Engineer: The target is a heme-binding protein, or possibly one domain of it: MSTTIKTLQLADARRIIAAATKKAEEIKQPMCIAVADAGGNLLAFERMENAWMGSIDISQKKAWTSRAFDIETGQLAAHSQSGGQFFGIHASNDGKVMIFAGGIPIKQDDKVIGSIGVSGGSGEQDHSVAEAGAAAF

The starting design is an antibody Fv: VH: EVQLVQSGGGLVQPGRSLRLSCTASGFTFDDYAISWVRQAPGKGLEWVGFIRIKANGGTTEYAASVKGRFTISRDDSKSIAYLQMNSLKTEDTAVYYCTRLFFMFDYWGQGTLVTVSS VL: DVVMTQSPLSLPVTPGEPASISCRSSQSLSTEYYVTSVDWYLQKPGQSPQLLIYLTSNRASGVPDRFSGSGSGTDFTLKISRVEAEDVGVYYCMQIDYYGKYTFGPGTKVDIK

How does it sit?

Analyst: All structures and binding outcomes here are computed by a model, not measured. Numbering is sequential along each chain, and residues without a VH or VL label are the target's.

VH gathers around the loop from G83 to F86, with VH F103 reaching toward I71, L76 and H79. VL lies along the helix from G74 to H79, pairs backbones with G74 and A101, and makes polar contacts with Q81, K107 and D110.

Engineer: The first trial is VH R52->Y, in CDR-H2. What happens?

Analyst: It ranks far worse. The arginine hydrogen-bonds to the backbone of G83 and G84 and rests against Q85. With tyrosine the model cannot place the binder reliably, perhaps because a rigid ring cannot reproduce those bonds.

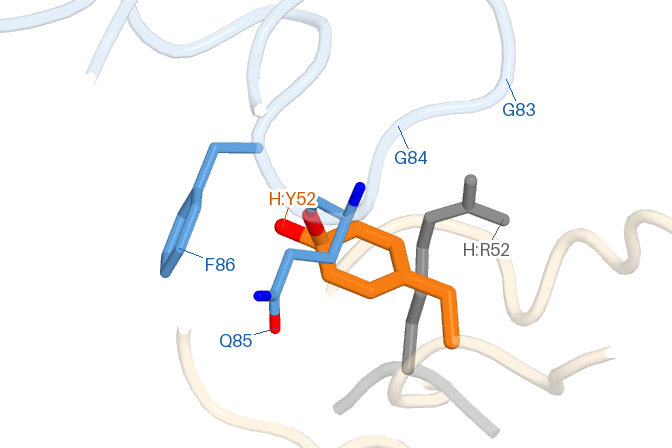
VH R52->Y near G83 to F86, with the old side chain gray, the new one orange and target residues blue. These views use one predicted model apiece and draw its polar contacts as dashes; the discussion ignores those that don't recur across predictions.

Engineer: What about VH L101->G, in CDR-H3?

Analyst: The modelled interaction gets much weaker. Leucine lies against Q85, while the glycine variant has no dependable binding geometry. Removing the side chain may both leave a gap and loosen the loop.

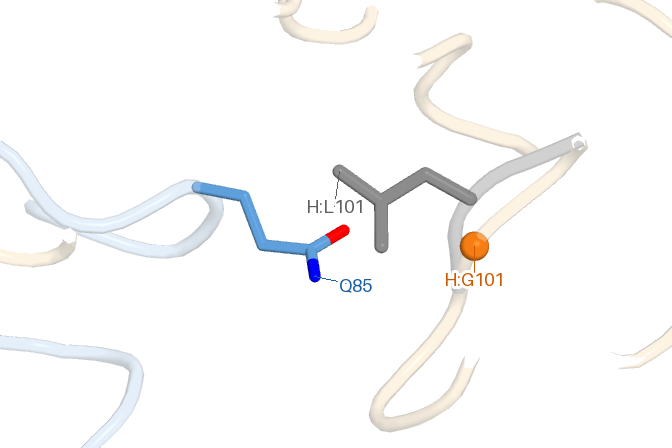
VH L101->G beside Q85.

Engineer: And its neighbor, VH F102->K?

Analyst: That is predicted to be beneficial, and becomes the best design so far. The backbone hydrogen bond to Q85 survives, while the ring's contact with F86 goes. Lysine gains no partner, so the contacts don't explain the improvement.

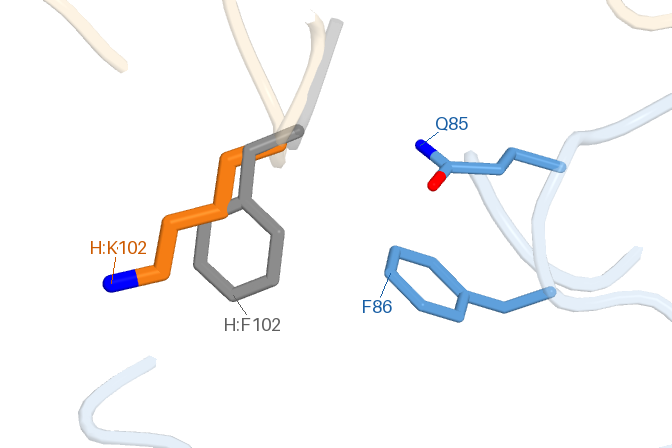
VH F102->K with Q85 and F86.

Engineer: How does VH R52->I do on that background?

Analyst: It ranks lower. Isoleucine still meets Q85, but cannot make arginine's hydrogen bonds to the backbone of G83, G84 and now Q85. VL V35 picks up H127, yet the design loses ground. This exposed backbone seems to need a long hydrogen-bond donor.

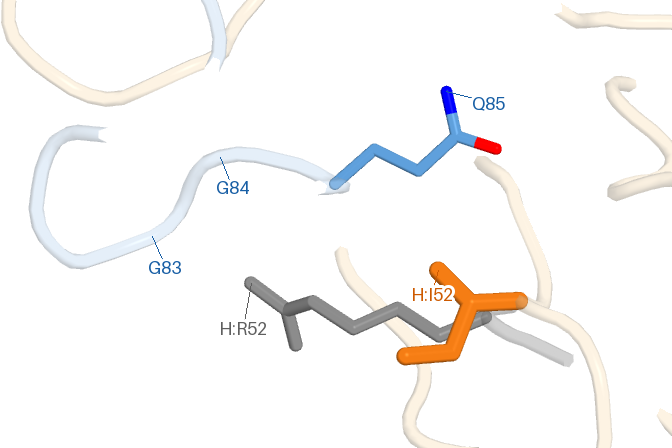
VH R52->I with G83, G84 and Q85.

Engineer: What does VH F103->Y do in CDR-H3?

Analyst: It is predicted to be neutral, so it is not kept. The ring stays against I71, H79 and F86, gains a hydrogen bond to the F69 backbone and loses L76, while VL V35 reaches H127. The gains and the loss may cancel.

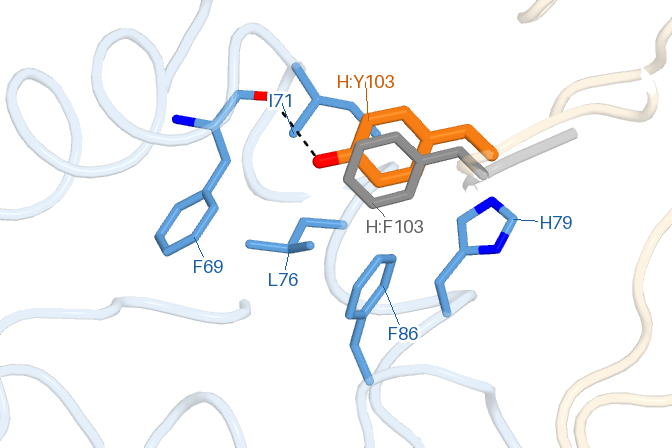
VH F103->Y among F69, I71, L76, H79 and F86.

Engineer: And VL Y99->L, in CDR-L3?

Analyst: The ranking hardly moves, and tyrosine stays. Either residue only grazes S82, G83 and G84, so the ring probably contributes little. A new contact between VL S37 and Q75 brings no evident benefit.

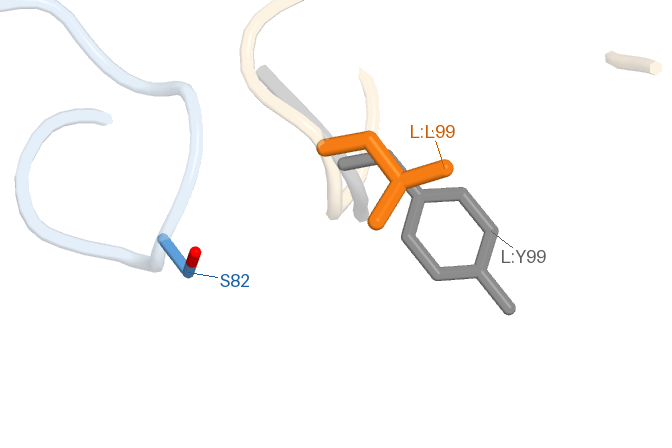
VL Y99->L near S82.

Engineer: What about VL Y102->K, in the same loop?

Analyst: It ranks about level and is set aside. Tyrosine skims H79, whereas lysine hydrogen-bonds to Q85. VH N56 gains a bond to the Q85 backbone and the VH F103 backbone gains one to H79, but VH R52 loses its bond to Q85. Extra hydrogen bonds need not improve a design.

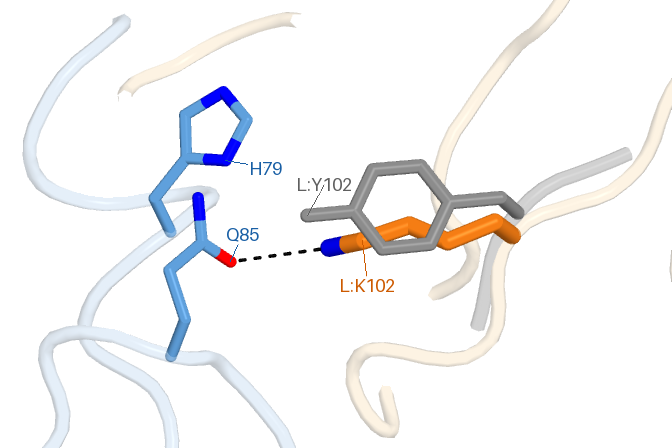
VL Y102->K with H79 and Q85.

Engineer: How does VH N56->F + VH F103->Y + VL V35->T + VL Y98->L fare?

Analyst: The modelled interaction gets stronger, making this the best design so far. In CDR-H2, VH F56 settles against F86 and I89, where asparagine only brushed Q85 and F86. VH Y103 again trades L76 for the F69 bond. VL T35 keeps the backbone pairing with G74 and adds H127, while VL L98, like the tyrosine here, stays marginal near Q81. The new hydrophobic contact is a plausible cause, but no change can be credited individually, and VH F103->Y alone was neutral.

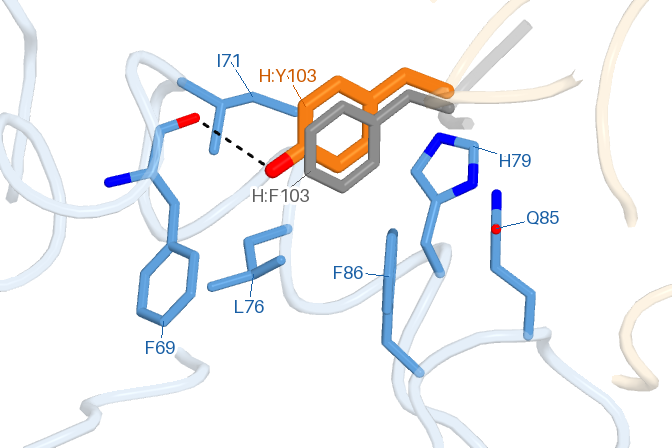
VH F103->Y with F69, I71, L76, H79, Q85 and F86.

Engineer: What comes of VL T36->P, in CDR-L1?

Analyst: It ranks higher and is carried forward. Neither residue holds a lasting contact with the target, but nearby VL T31 now hydrogen-bonds to E124, and VL E32 to the G123 backbone. Proline restricts the backbone and may shape the loop to meet that helix, although this also brings VL E32 near the like-charged E124.

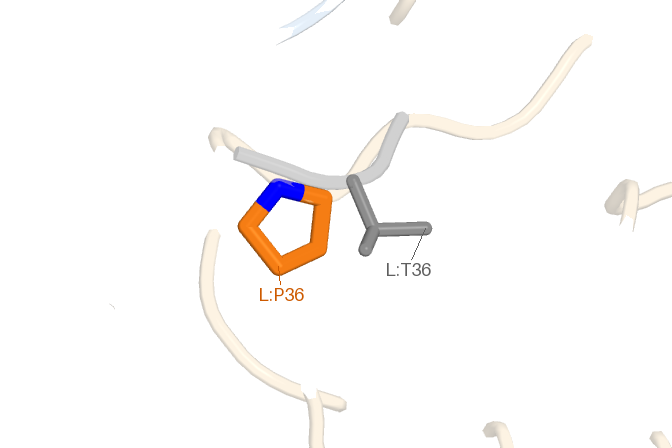
VL T36->P, with no target residue close enough to be drawn.

Engineer: And VH F56->N + VH K102->M + VH Y103->F + VL I96->L?

Analyst: Together they are predicted to be strongly deleterious. VH N56 gives up the close fit with F86 and I89, and VH F103 exchanges the F69 bond for L76. VH M102 retains the backbone bond to Q85, and VL L96 adds A78 to H79. VL E32 now bonds to G123 through its backbone, and a salt bridge from VL R59 to D110 appears. Losing the VH F56 ring may matter, but the changes cannot be separated.

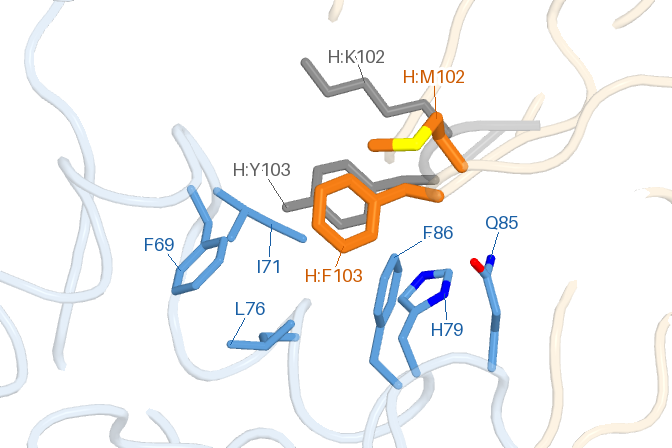
VH Y103->F and VH K102->M with F69, I71, L76, H79, Q85 and F86.

Engineer: What about VH R52->G + VH Y103->H + VL E32->K + VL Y102->T?

Analyst: The design ranks far lower, with no trustworthy placement on the target. The changes remove the arginine that holds G83 and G84, shrink the ring between I71, H79 and F86, reverse the charge beside E124 and replace a peripheral tyrosine. Earlier results make the loss of VH R52 a suspect, though not a proven cause.

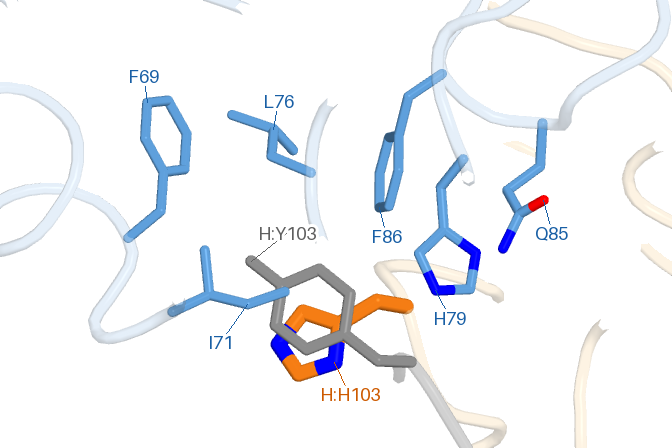
VH Y103->H with F69, I71, L76, H79, Q85 and F86.

Engineer: How does VL L55->S, in CDR-L2, compare?

Analyst: It ranks worse. Leucine covers I71 and Q75, while serine hardly reaches Q75. CDR-L1 contacts shift too, with VL Y33 leaving A77 and new hydrogen bonds forming to Q81 and Q75. Those apparently cannot make up for the lost nonpolar cover.

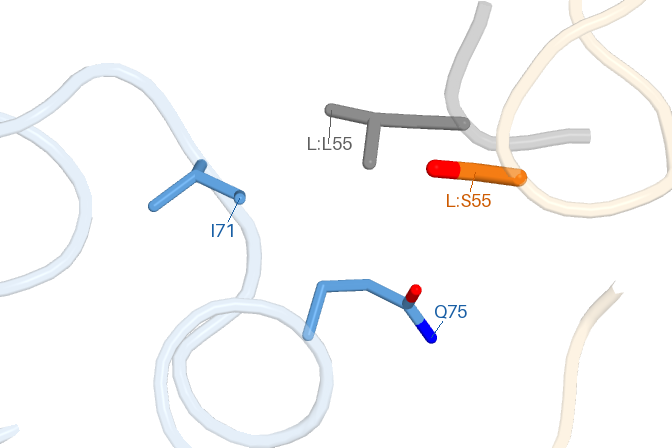
VL L55->S with I71 and Q75.

Engineer: And VL Y33->F, in CDR-L1?

Analyst: The modelled interaction gets weaker. Phenylalanine keeps A77, F100 and the backbone pairing with A101, but swaps I99 for Q81, and VL E32 loses its bond to G123. The tyrosine hydroxyl has no evident partner, so it may matter through how the ring and loop sit.

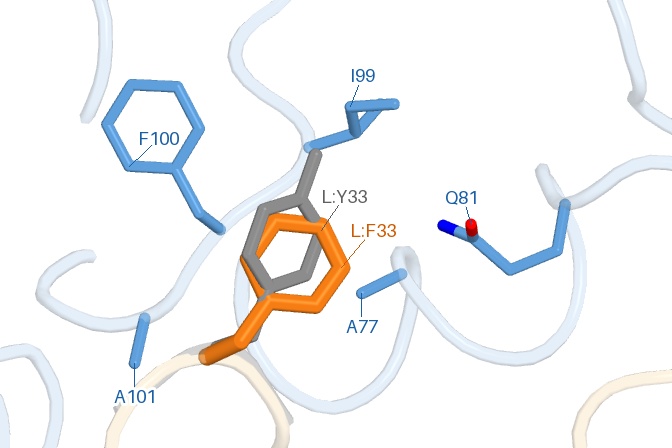
VL Y33->F among A77, Q81, I99, F100 and A101.

Engineer: What does VH F56->W do?

Analyst: The prediction is essentially unchanged, so phenylalanine stays. Tryptophan meets the same F86 and I89, and VH A33 comes against Q85. This patch seems to accept either aromatic without rewarding extra size.

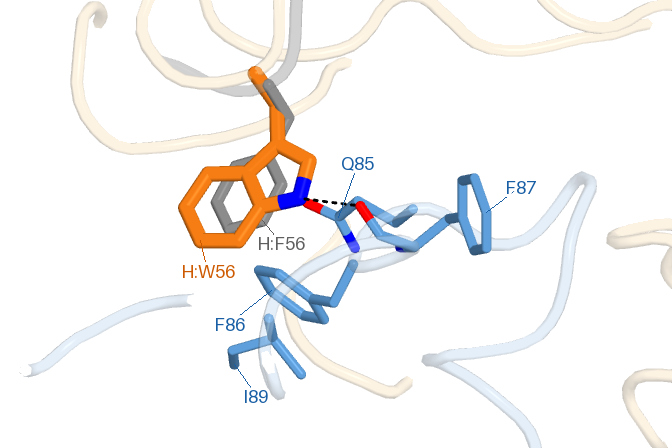
VH F56->W with Q85, F86, F87 and I89.

Engineer: How about VH F56->V + VL T31->I + VL Y33->E + VL L98->R?

Analyst: That combination ranks much worse. VH V56 no longer reaches F86 and I89, and VL I31 loses the hydrogen bonds to E124. VL E33 keeps F100 and A101 but drops A77 and I99, placing a charge on a nonpolar patch. VL R98 leaves the A78 contact that leucine has by now acquired, and the VL E32 bond to G123 goes. Any of these could contribute.

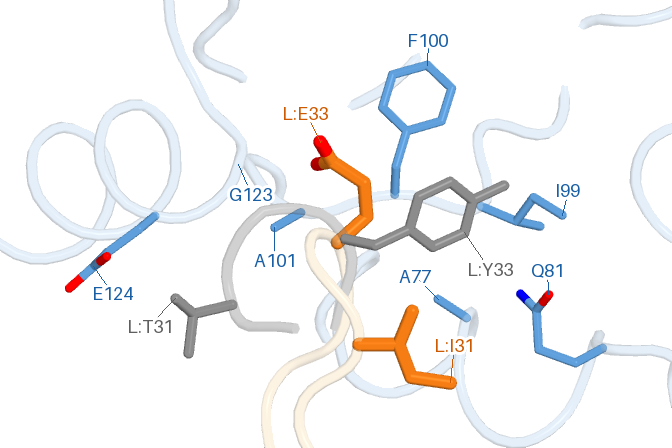
VL Y33->E and VL T31->I with A77, Q81, I99, F100, A101, G123 and E124.

Engineer: And VH L101->M + VL E32->Q + VL Y99->N + VL G100->T?

Analyst: The modelled interaction weakens sharply. VH M101 still meets Q85, VL N99 loses its light touch on G83 and G84, and VL T100 sits against both, hydrogen-bonding to G83. VL Q32 removes the like-charge pairing but trades the G123 bond for contact with S122. The bonds from VL T31 to E124 and VH K102 to Q85 also vanish. Those losses may outweigh the gains, though no single change can be blamed.

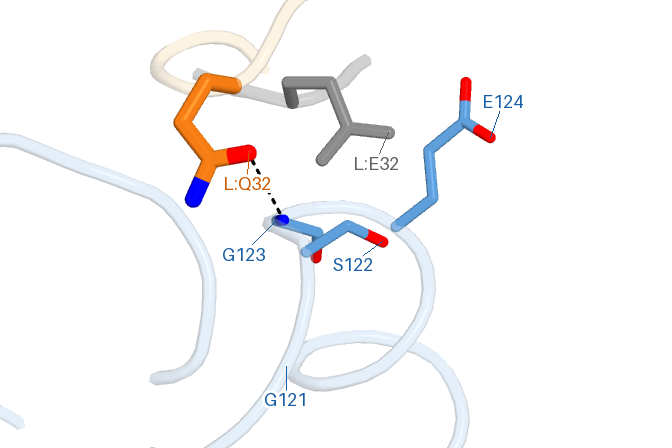
VL E32->Q with G121, S122, G123 and E124.

Engineer: Which design is best overall?

Analyst: The one from trial 9, which ranks far better than the start and has a confidently predicted interface. It carries VH N56->F + VH F102->K + VH F103->Y + VL V35->T + VL T36->P + VL Y98->L.

Its sequence is: VH: EVQLVQSGGGLVQPGRSLRLSCTASGFTFDDYAISWVRQAPGKGLEWVGFIRIKAFGGTTEYAASVKGRFTISRDDSKSIAYLQMNSLKTEDTAVYYCTRLKYMFDYWGQGTLVTVSS VL: DVVMTQSPLSLPVTPGEPASISCRSSQSLSTEYYTPSVDWYLQKPGQSPQLLIYLTSNRASGVPDRFSGSGSGTDFTLKISRVEAEDVGVYYCMQIDLYGKYTFGPGTKVDIK

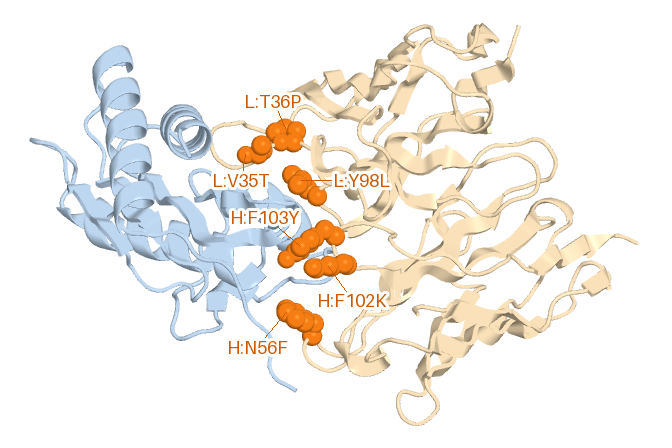
The final complex, with the target pale blue, the binder pale orange and side chains that differ from the start as orange spheres.

Engineer: So what does this target want from a binder?

Analyst: Around G83 to Q85, the predictions favor arginine at VH 52 to bond with the backbone, leucine over glycine at VH 101, and lysine over phenylalanine at VH 102. They suit phenylalanine or tyrosine at VH 103, between I71, H79 and F86, and phenylalanine or tryptophan at VH 56, against F86 and I89.

On VL, they favor leucine at 55 over I71 and Q75, tyrosine at 33 against A77, I99 and F100, and proline at 36, which seems to present the polar VL T31 and VL E32 to E124 and G123.

They argue against replacing VH R52, shrinking VH L101 or VL L55, or removing the hydroxyl of VL Y33. They also give little reason to add hydrogen bonds or relieve a like-charge pair at the cost of established contacts.